How does a nanobody grip a mostly helical surface where small and hydrophobic side chains are interspersed with charged ones? That is the problem posed by this site on a Dabb family protein from Streptomyces. All structures and binding effects here are model predictions, and experiments might show something different.

Target sequence: MIQHIVLLKLRPPYSPDEPPLQELERDTNRLQDAIPAIKEMRFGRNVTQRADAHDYALVALFSDEDALASYLDHPAHREVSARWAAVSDRAVADLYEAQSPHEEE

Starting nanobody: QVQLVESGGGVVQAGGSLRLSCAASGSGFIIIIMAWYRQAPGNVRRLVAAIVPWLNRTNYEDSVRGRFTISRDNAENTVSLQMNSLKPEDTAIYYCNVEIFDLFTDEVKESWGQGTQVTVSS

The two are predicted to dock like this:
């Protein structure tokens, strides 16, 4: 399992409350419906006020590196990522993850 | 890879107009920001105008606001800079700049045109 982590920081003068960014947020959340490779996904706005906090986080789970690559190459992901890239700075981390606790049974 | 071809520079008298054009070609990318920069002799390259295509949002240096207009035309992947009410201080080499989302590497990359000279005589 690979856990894919993305942090997004909006560049000035952009704000989360602008209608085009709200639409982009919705399209980002819809990726899990469009891309079969995604096992689990959460995407949302930061809720704390820290100097080093980003504005958004995405956490997604993939079976392996091939599934992650399939997601990154998917047209829906490319389109959404290009829109984020125009308005935000991105940080990425990919972690190997132990199997879910449910599979331990 | 992206290749940029600039056109439309030249010599014009003060008060005149020029239109710069920049055509982006190639494959394997999405253009996320398009911009024009300029560099006068002995100075650093500075932003003139930028457009974010998917938002159709523009930004201008204060000295050109109201005189210059950045736009995309219907040809797609082509950005233009309409320069009106030109002044001798607008004399510079103008560079097309794009930021792209590289579809192969999933990274943002920057590319520059070769530059086109604009000379405004008084």
């Amino acid at each position: 399992m690979i856990q894919h982590i993305v942090l997004l920081k909006l560049r000035p003068p952009y704000s989360p409350d602008e209608p085009p960014l709200q639409e982009l947020e919705r399209d980002t959340n819809r990726l899990q419906d469009a891309i079969p490779a995604i096992k689990e996904m959460r995407f949302g706005r930061n809720v704390t006020q820290r100097a080093d906090a980003h504005d958004y986080a995405l956490v997604a789970l993939f079976s392996d590196e091939d599934a992650l690559a399939s997601y990154l190459d998917h047209p829906a992901h490319r389109e959404v990522s290009a829109r984020w890239a125009a308005v935000s700075d991105r940080a990425v981390a990919d972690l190997y993850e132990a199997q879910s606790p449910h599979e331990e049974e | 890879q992206v290749q940029l071809v600039e056109s439309g520079g030249g010599v014009v008298q003060a008060g005149g107009s020029l239109r710069l054009s920049c055509a982006a070609s190639g494959s394997g990318f999405i253009i996320i920001i398009m911009a024009w920069y300029r560099q006068a002799p002995g100075n650093v390259r500075r932003l003139v105008a930028a457009i974010v295509p998917w938002l159709n949002r523009t930004n201008y240096e204060d000295s050109v606001r109201g005189r210059f207009t950045i736009s995309r035309d219907n040809a797609e992947n082509t950005v233009s800079l309409q320069m009106n009410s030109l002044k001798p201080e607008d004399t510079a080499i103008y560079y097309c700049n794009v930021e792209i989302f590289d579809l192969f590497t999933d990274e943002v990359k920057e590319s520059w045109g070769q530059g086109t000279q604009v000379t405004v005589s008084s």

Numbering runs sequentially along each chain, without an antibody scheme. The binder's CDR1 (Ile30, Ile32) lies against the target helix bearing Ala82, CDR2 (Trp54, Leu55, Arg57) spans from that helix to the region of Tyr14 and Pro20, and CDR3 (Phe101, Leu103, Asp106) meets the helix and the strand residue Arg90. Substitutions are always in the binder, and their contact partners in the target. Each variant is made from and compared with the incumbent, the best design so far.

## Arg57Lys, Phe101Thr, Asp106Tyr

Arg57 rests on Tyr14 and forms a salt bridge with Glu18, Phe101 covers Ser81 and Ala82, and Asp106 holds Arg90 by a salt bridge and a backbone hydrogen bond. With all three replaced, the modelled interface deteriorates sharply, and no reliable pose emerges. Lysine keeps its charge, but losing the aromatic ring and the acid together may remove too much of CDR3's support.

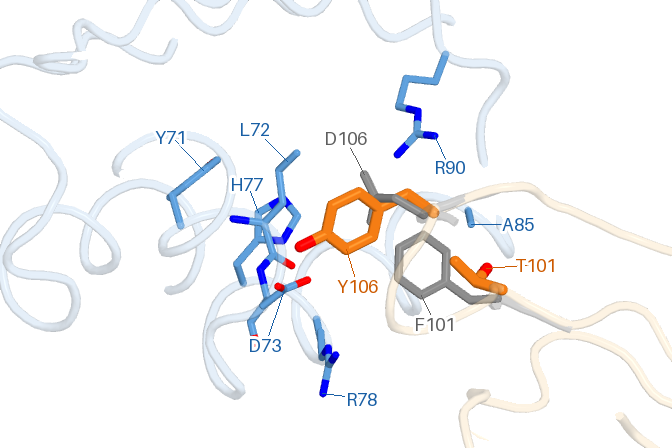
Asp106Tyr and Phe101Thr, overlaid on the incumbent's pose near Arg78 and Arg90, with old side chains gray, new ones orange and target residues blue. These views use one predicted model apiece and draw its polar contacts as dashes; the text counts only contacts that most of the models share.

## Ile32Ser

Ile32 sits against Ala82, Ala85 and Ala86. This substitution alone makes the modelled interaction much weaker, leaving the binder without a dependable placement. Alanines present a low, nonpolar surface, which a small polar serine probably cannot cover.

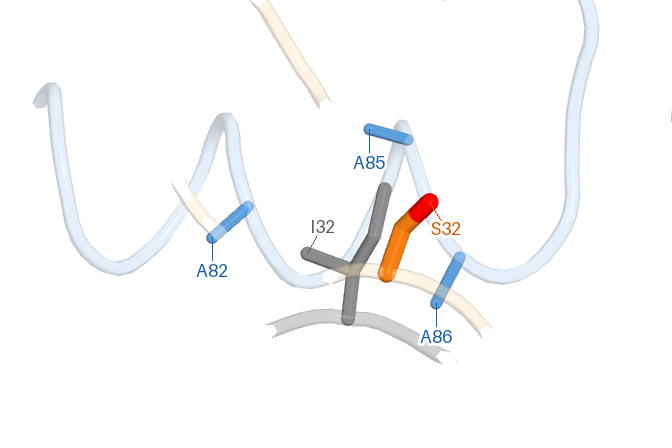
Ile32Ser beside target Ala82, Ala85 and Ala86.

## Phe101Arg, Leu103Asn

Phe101 lies over Ser81 and Ala82, while Leu103 leans on Arg78 and hydrogen-bonds to it through the backbone. The modelled interface deteriorates. Arg101 keeps the old partners, reaches Arg78, and hydrogen-bonds to Ser81 and the Leu72 backbone; Asn103 stays on Arg78 without the backbone bond. Ile30 and Asp106 also gain contacts. These additions may not repay the loss of hydrophobic cover and a positive charge placed near Arg78.

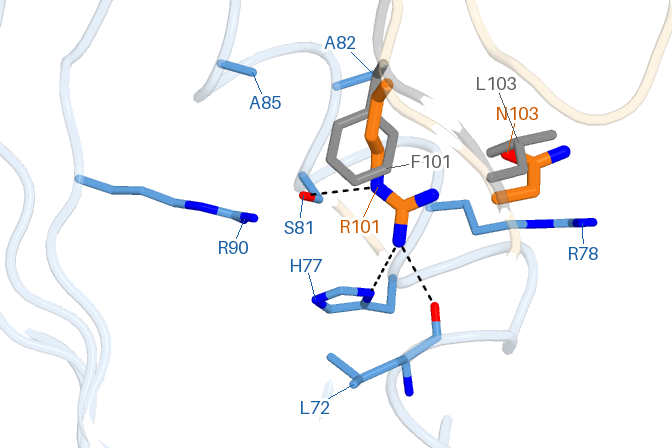
Phe101Arg and Leu103Asn near target Leu72, Arg78, Ser81 and Ala82.

## Leu55Ile, Leu103Phe

Leu55 contacts Tyr14 and Pro20, and Leu103 has its packing and backbone bond with Arg78. Here the modelled interaction gets stronger, and the variant becomes the incumbent. Ile55 keeps the same partners, and Phe103 packs against Arg78 without the hydrogen bond. An aromatic face can suit arginine's flat guanidinium group, though this pair does not reveal which substitution helps.

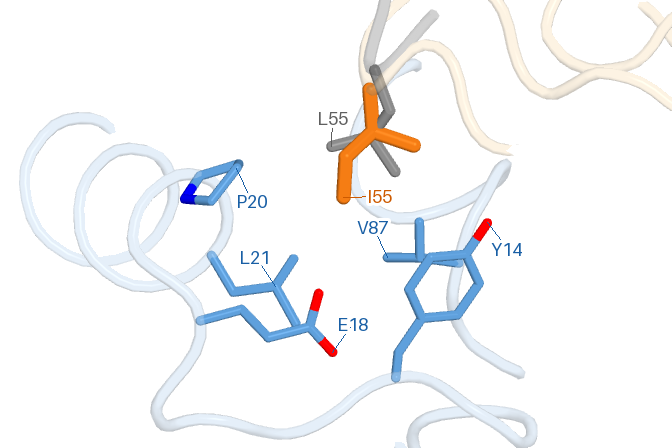
Leu55Ile beside target Tyr14 and Pro20.

## Val52Arg, Ile55Ser, Val108Asn

Ile55 rests on Tyr14 and Pro20. Val52 only grazes Tyr14 and Ala86, and Val108 grazes Ala85. A large deterioration of the modelled interface follows, with no trustworthy pose. Each substitution puts a polar group by a largely nonpolar surface, and the long arginine may also lack room.

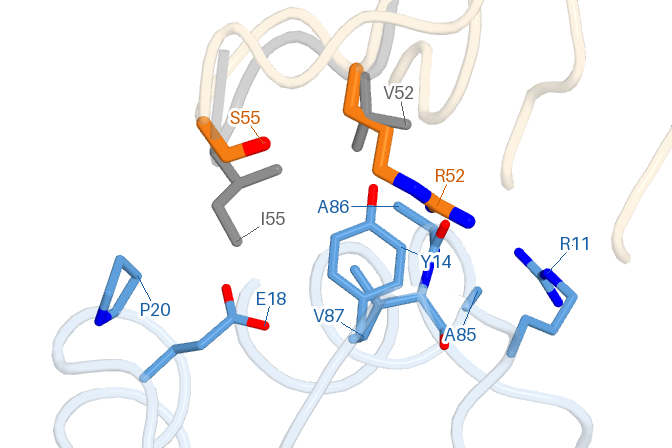
Ile55Ser and Val52Arg, overlaid on the incumbent's pose near Tyr14, Pro20 and Ala86.

## Ile32Val, Phe103Ile, Asp106Tyr

Ile32 covers the alanine patch, Phe103 lies on Arg78, and Asp106 pairs with Arg90. The modelled interaction gets weaker. The shorter Val32 no longer packs against Ala85, and Ile103 meets Arg78 without a ring. Tyr106 keeps the backbone bond to Arg90, contacts Leu72 and hydrogen-bonds to Asp73, but cannot form the salt bridge. Any of these losses could outweigh the new contacts.

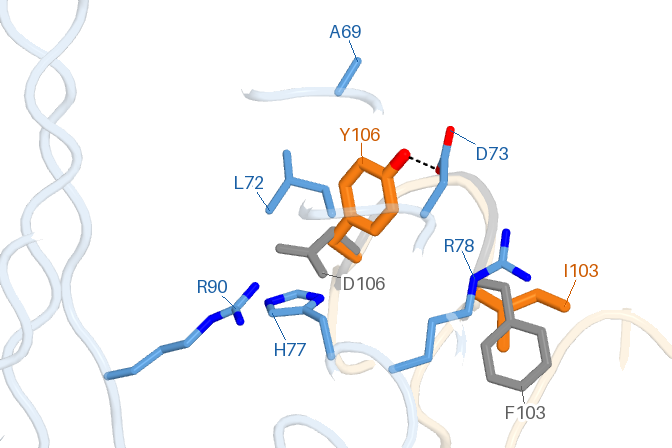
Asp106Tyr and Phe103Ile near target Leu72, Asp73, Arg78 and Arg90.

## Trp54Glu, Phe101Tyr, Val108Trp

Trp54 nestles among Pro20, Leu24, Arg83 and Val87 and hydrogen-bonds to the Arg83 backbone. Phe101 covers Ser81 and Ala82, and Val108 brushes Ala85. The modelled interface deteriorates severely, and the binder's position becomes uncertain. A carboxylate in tryptophan's mostly hydrophobic niche is the likeliest cause, although the other substitutions may contribute.

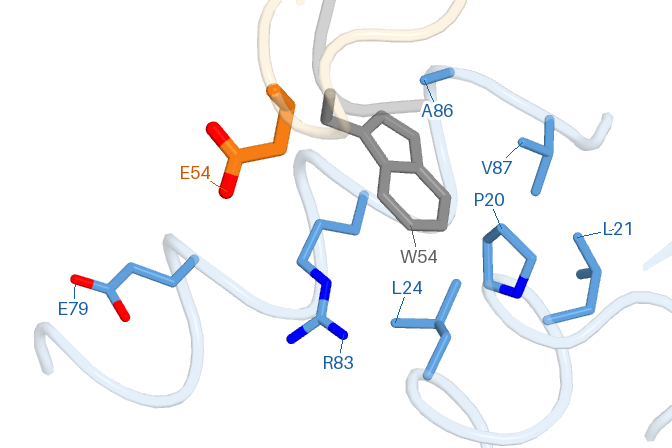
Trp54Glu among target Pro20, Leu24, Arg83 and Val87.

## Ile30Ala, Asp106Asn

Ile30 touches Ala82, and Asp106 has its salt bridge and backbone bond to Arg90. The modelled interaction is far weaker, with no convincing pose. Alanine shortens the reach to the helix, while asparagine keeps aspartate's shape without its charge, so two separate holds may loosen at once.

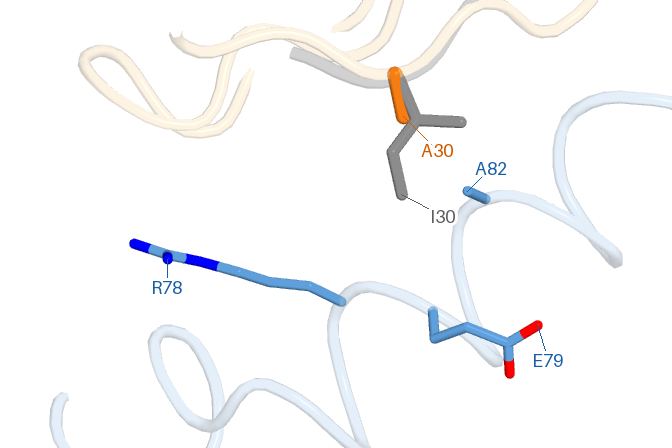
Ile30Ala, overlaid on the incumbent's pose near Arg78, Glu79 and Ala82.

## Phe103Asn, Phe104Ser, Glu107Leu

Phe103 packs against Arg78, whereas Phe104 and Glu107 have no consistent partner. The modelled interface improves, and all three substitutions pass into the incumbent. Asn103 remains on Arg78, Ser104 stays clear of the target, and Leu107 just reaches Arg90. The contacts do little to explain the gain; a change in CDR3's conformational preferences is one possibility.

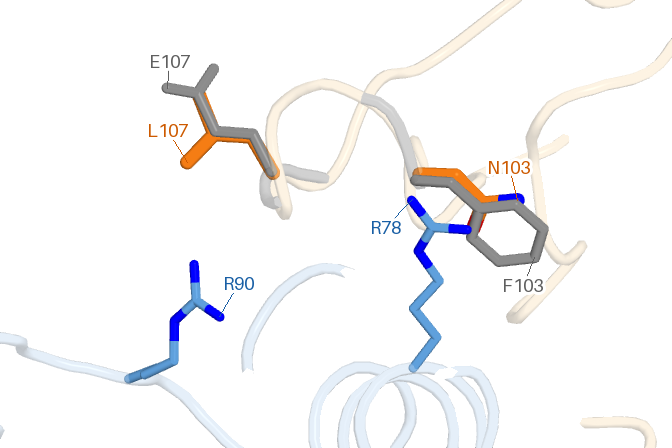
Phe103Asn and Glu107Leu with target Arg78 and Arg90.

## Arg57Val, Asp106Met

Arg57 lies on Tyr14 and pairs with Glu18. In this incumbent, Asp106 shows only its backbone bond to Arg90. Together the substitutions make the modelled interaction weaker. Val57 still touches Tyr14 but loses the salt bridge, and Met106 keeps the backbone bond while adding Leu72. Nonpolar contact seems a poor exchange for charges that complement the target.

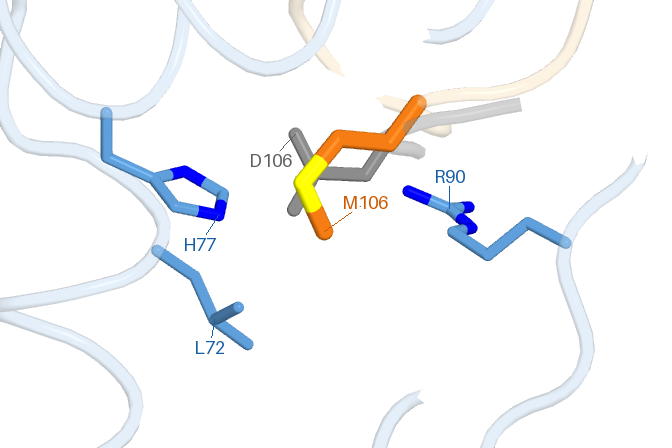
Asp106Met near target Leu72, His77 and Arg90.

## Val52Tyr, Arg57Asn

Val52 lightly contacts Tyr14 and Ala86, and Arg57 engages Tyr14 and Glu18. The modelled interface deteriorates greatly, and no pose can be assigned with confidence. Asparagine cannot form the salt bridge, and tyrosine may crowd a space that valine fits. Light contact need not mean spare room.

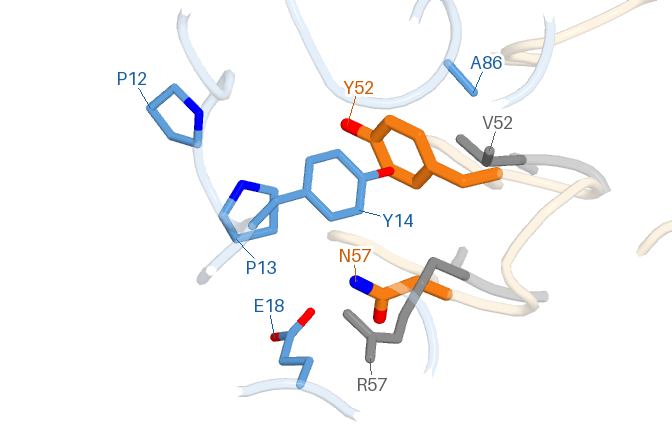
Val52Tyr and Arg57Asn near target Tyr14, Glu18 and Ala86.

## Ile33Leu, Phe101Ile, Leu107Phe

Ile33 skims Arg11 and Ala86, Phe101 covers Ser81 and Ala82, and Leu107 skims Arg90. The result is a much weaker modelled interaction. Leu33 and Phe107 make no lasting contact, and Ile101 shifts to Ala82 and Ala85, while Asp106 gains a hydrogen bond to Ser81. Hydrophobicity alone is evidently not enough, and the flat ring at 101 may matter, though its effect is not isolated.

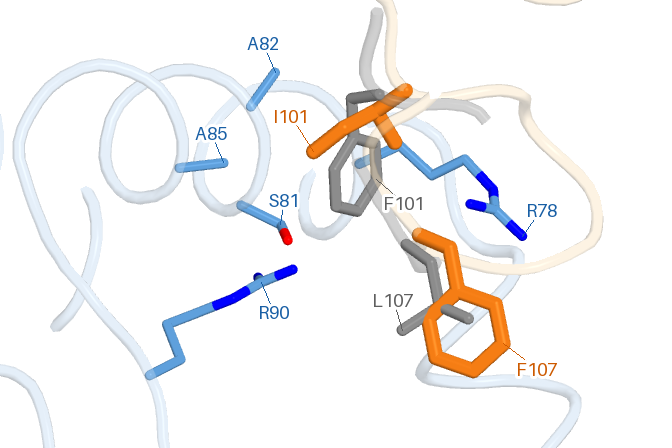
Phe101Ile and Leu107Phe near target Ser81, Ala82, Ala85 and Arg90.

## Asn103Phe

Asn103 rests against Arg78. With phenylalanine back in its place, the modelled interaction gets stronger, and this variant takes over as incumbent. The partner is unchanged, so the ring probably offers arginine a better packing surface. This also suggests that the earlier gain came from Phe104Ser, Glu107Leu or both, in spite of Phe103Asn.

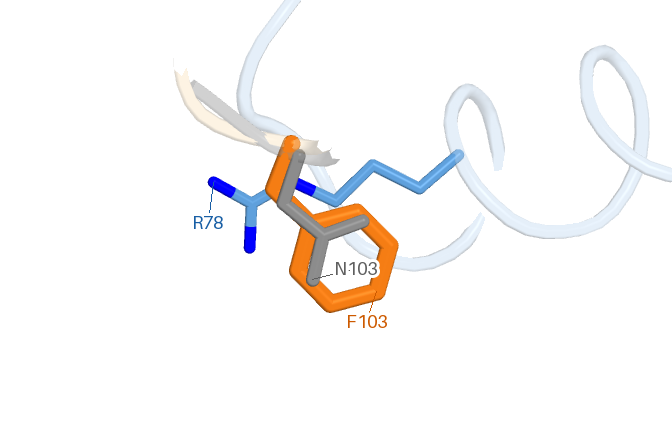
Asn103Phe against target Arg78.

## Ile30Phe

Ile30 contacts Ala82. On enlarging it, the modelled interface deteriorates markedly. Phe30 keeps Ala82 and adds Arg78 and Glu79, so lost contacts do not explain the result. The ring may fit awkwardly against the helix or disturb the neighbouring loops.

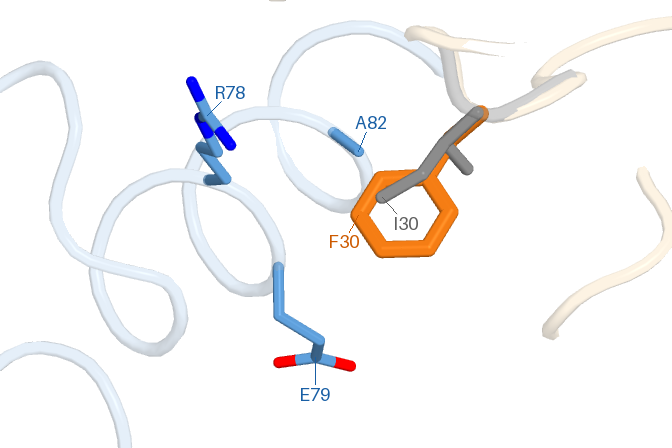
Ile30Phe beside target Arg78, Glu79 and Ala82.

## Asp106Gly

Asp106 makes both its salt bridge and its backbone bond to Arg90 in this incumbent. Without the side chain, the modelled interaction gets weaker. Gly106 retains only a glancing contact with Arg90. The missing charge is a likely cause, and glycine's flexibility may explain why the backbone bond goes too.

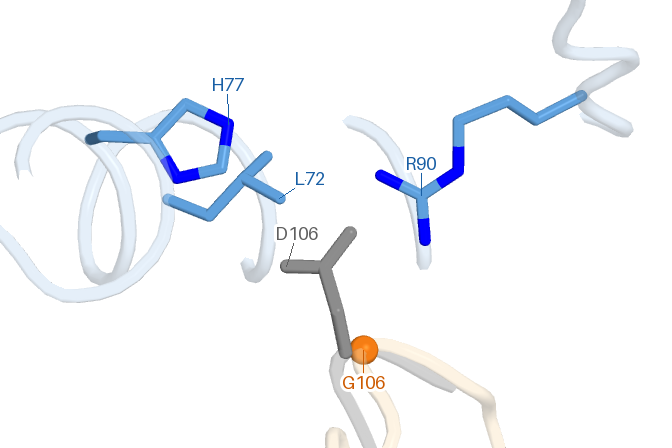
Asp106Gly near target Leu72, His77 and Arg90.

## Asp106Lys, Val108Lys

Asp106 pairs with Arg90, and Val108 sits at the edge of Ala85. The modelled interface deteriorates steeply, leaving no credible pose. Lys106 presumably turns attraction to Arg90 into repulsion, and Lys108 adds more positive charge near an arginine-rich surface.

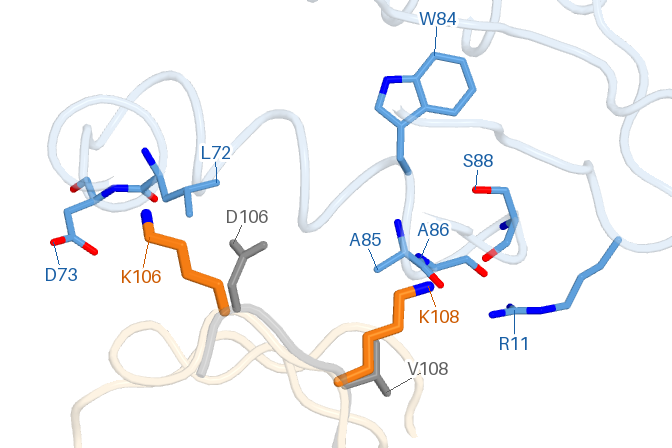
Asp106Lys and Val108Lys, overlaid on the incumbent's pose near Leu72, Asp73 and Ala85.

## Trp54Phe, Ile55Leu, Phe103Asp

Trp54 contacts Pro20, Leu21, Leu24, Arg83 and Val87, with its hydrogen bond to the Arg83 backbone. Ile55 lies on Tyr14 and Pro20, and Phe103 on Arg78. The modelled interaction becomes far weaker. Phe54 picks up Ala86 but loses Pro20, Leu21 and the hydrogen bond, while Leu55 adds Val87. Asp103 gains a salt bridge and backbone bond to Arg78, yet Asp106 loses its salt bridge to Arg90. The new ion pair apparently cannot offset these losses, among which tryptophan's larger ring and its NH donor may weigh heavily.

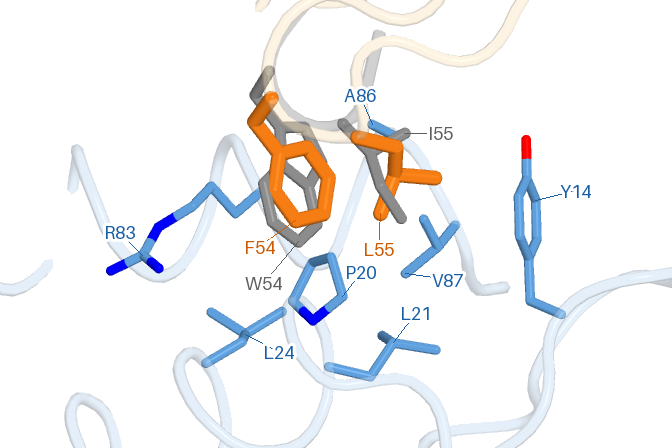
Trp54Phe and Ile55Leu among target Tyr14, Pro20, Leu24, Arg83 and Val87.

## The resulting design

The best design overall is the Asn103Phe variant, which differs from the start by Leu55Ile, Leu103Phe, Phe104Ser and Glu107Leu. Its modelled interaction is far stronger than the starting one, and its interface is predicted with confidence.

Final nanobody: QVQLVESGGGVVQAGGSLRLSCAASGSGFIIIIMAWYRQAPGNVRRLVAAIVPWINRTNYEDSVRGRFTISRDNAENTVSLQMNSLKPEDTAIYYCNVEIFDFSTDLVKESWGQGTQVTVSS

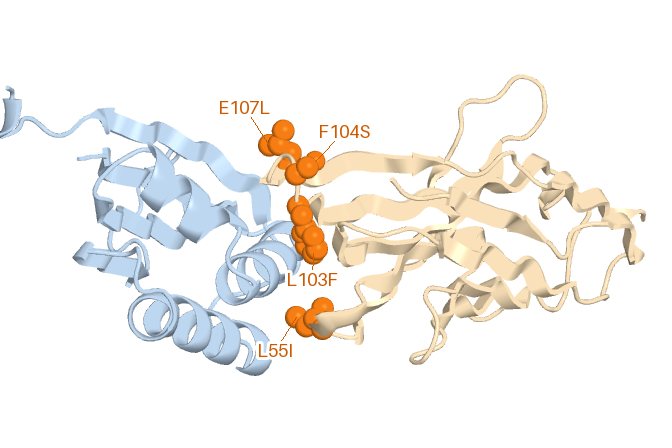
The final complex, with the target pale blue, the binder pale orange and side chains that differ from the start as orange spheres.

## What the target wants

The predictions favor a hydrophobic centre with complementary charges at its edges. In CDR1, that means Ile32 over the target's Ala82, Ala85 and Ala86, and the moderately sized Ile30 beside Ala82. In CDR2, it means Trp54 in the niche around Leu24 and Val87, hydrogen-bonded to the Arg83 backbone, an aliphatic residue at 55 on Tyr14 and Pro20, and Arg57 facing Glu18. In CDR3, it means Phe101 and Phe103 over the helix from Arg78 to Ala82, and Asp106 facing Arg90, with Ser104 and Leu107 favored as a pair for unclear reasons. Single substitutions support the choices at 30, 32, 103 and 106; the rest are inferred from combined ones.

The predictions disfavor a small polar residue at 32, an aromatic ring at 30 and removal of the acid at 106. More tentatively, they argue against bulk at 52, replacing Trp54 and adding positive charge to CDR3. Extra contacts or hydrogen bonds do not by themselves make a better modelled interface on this target.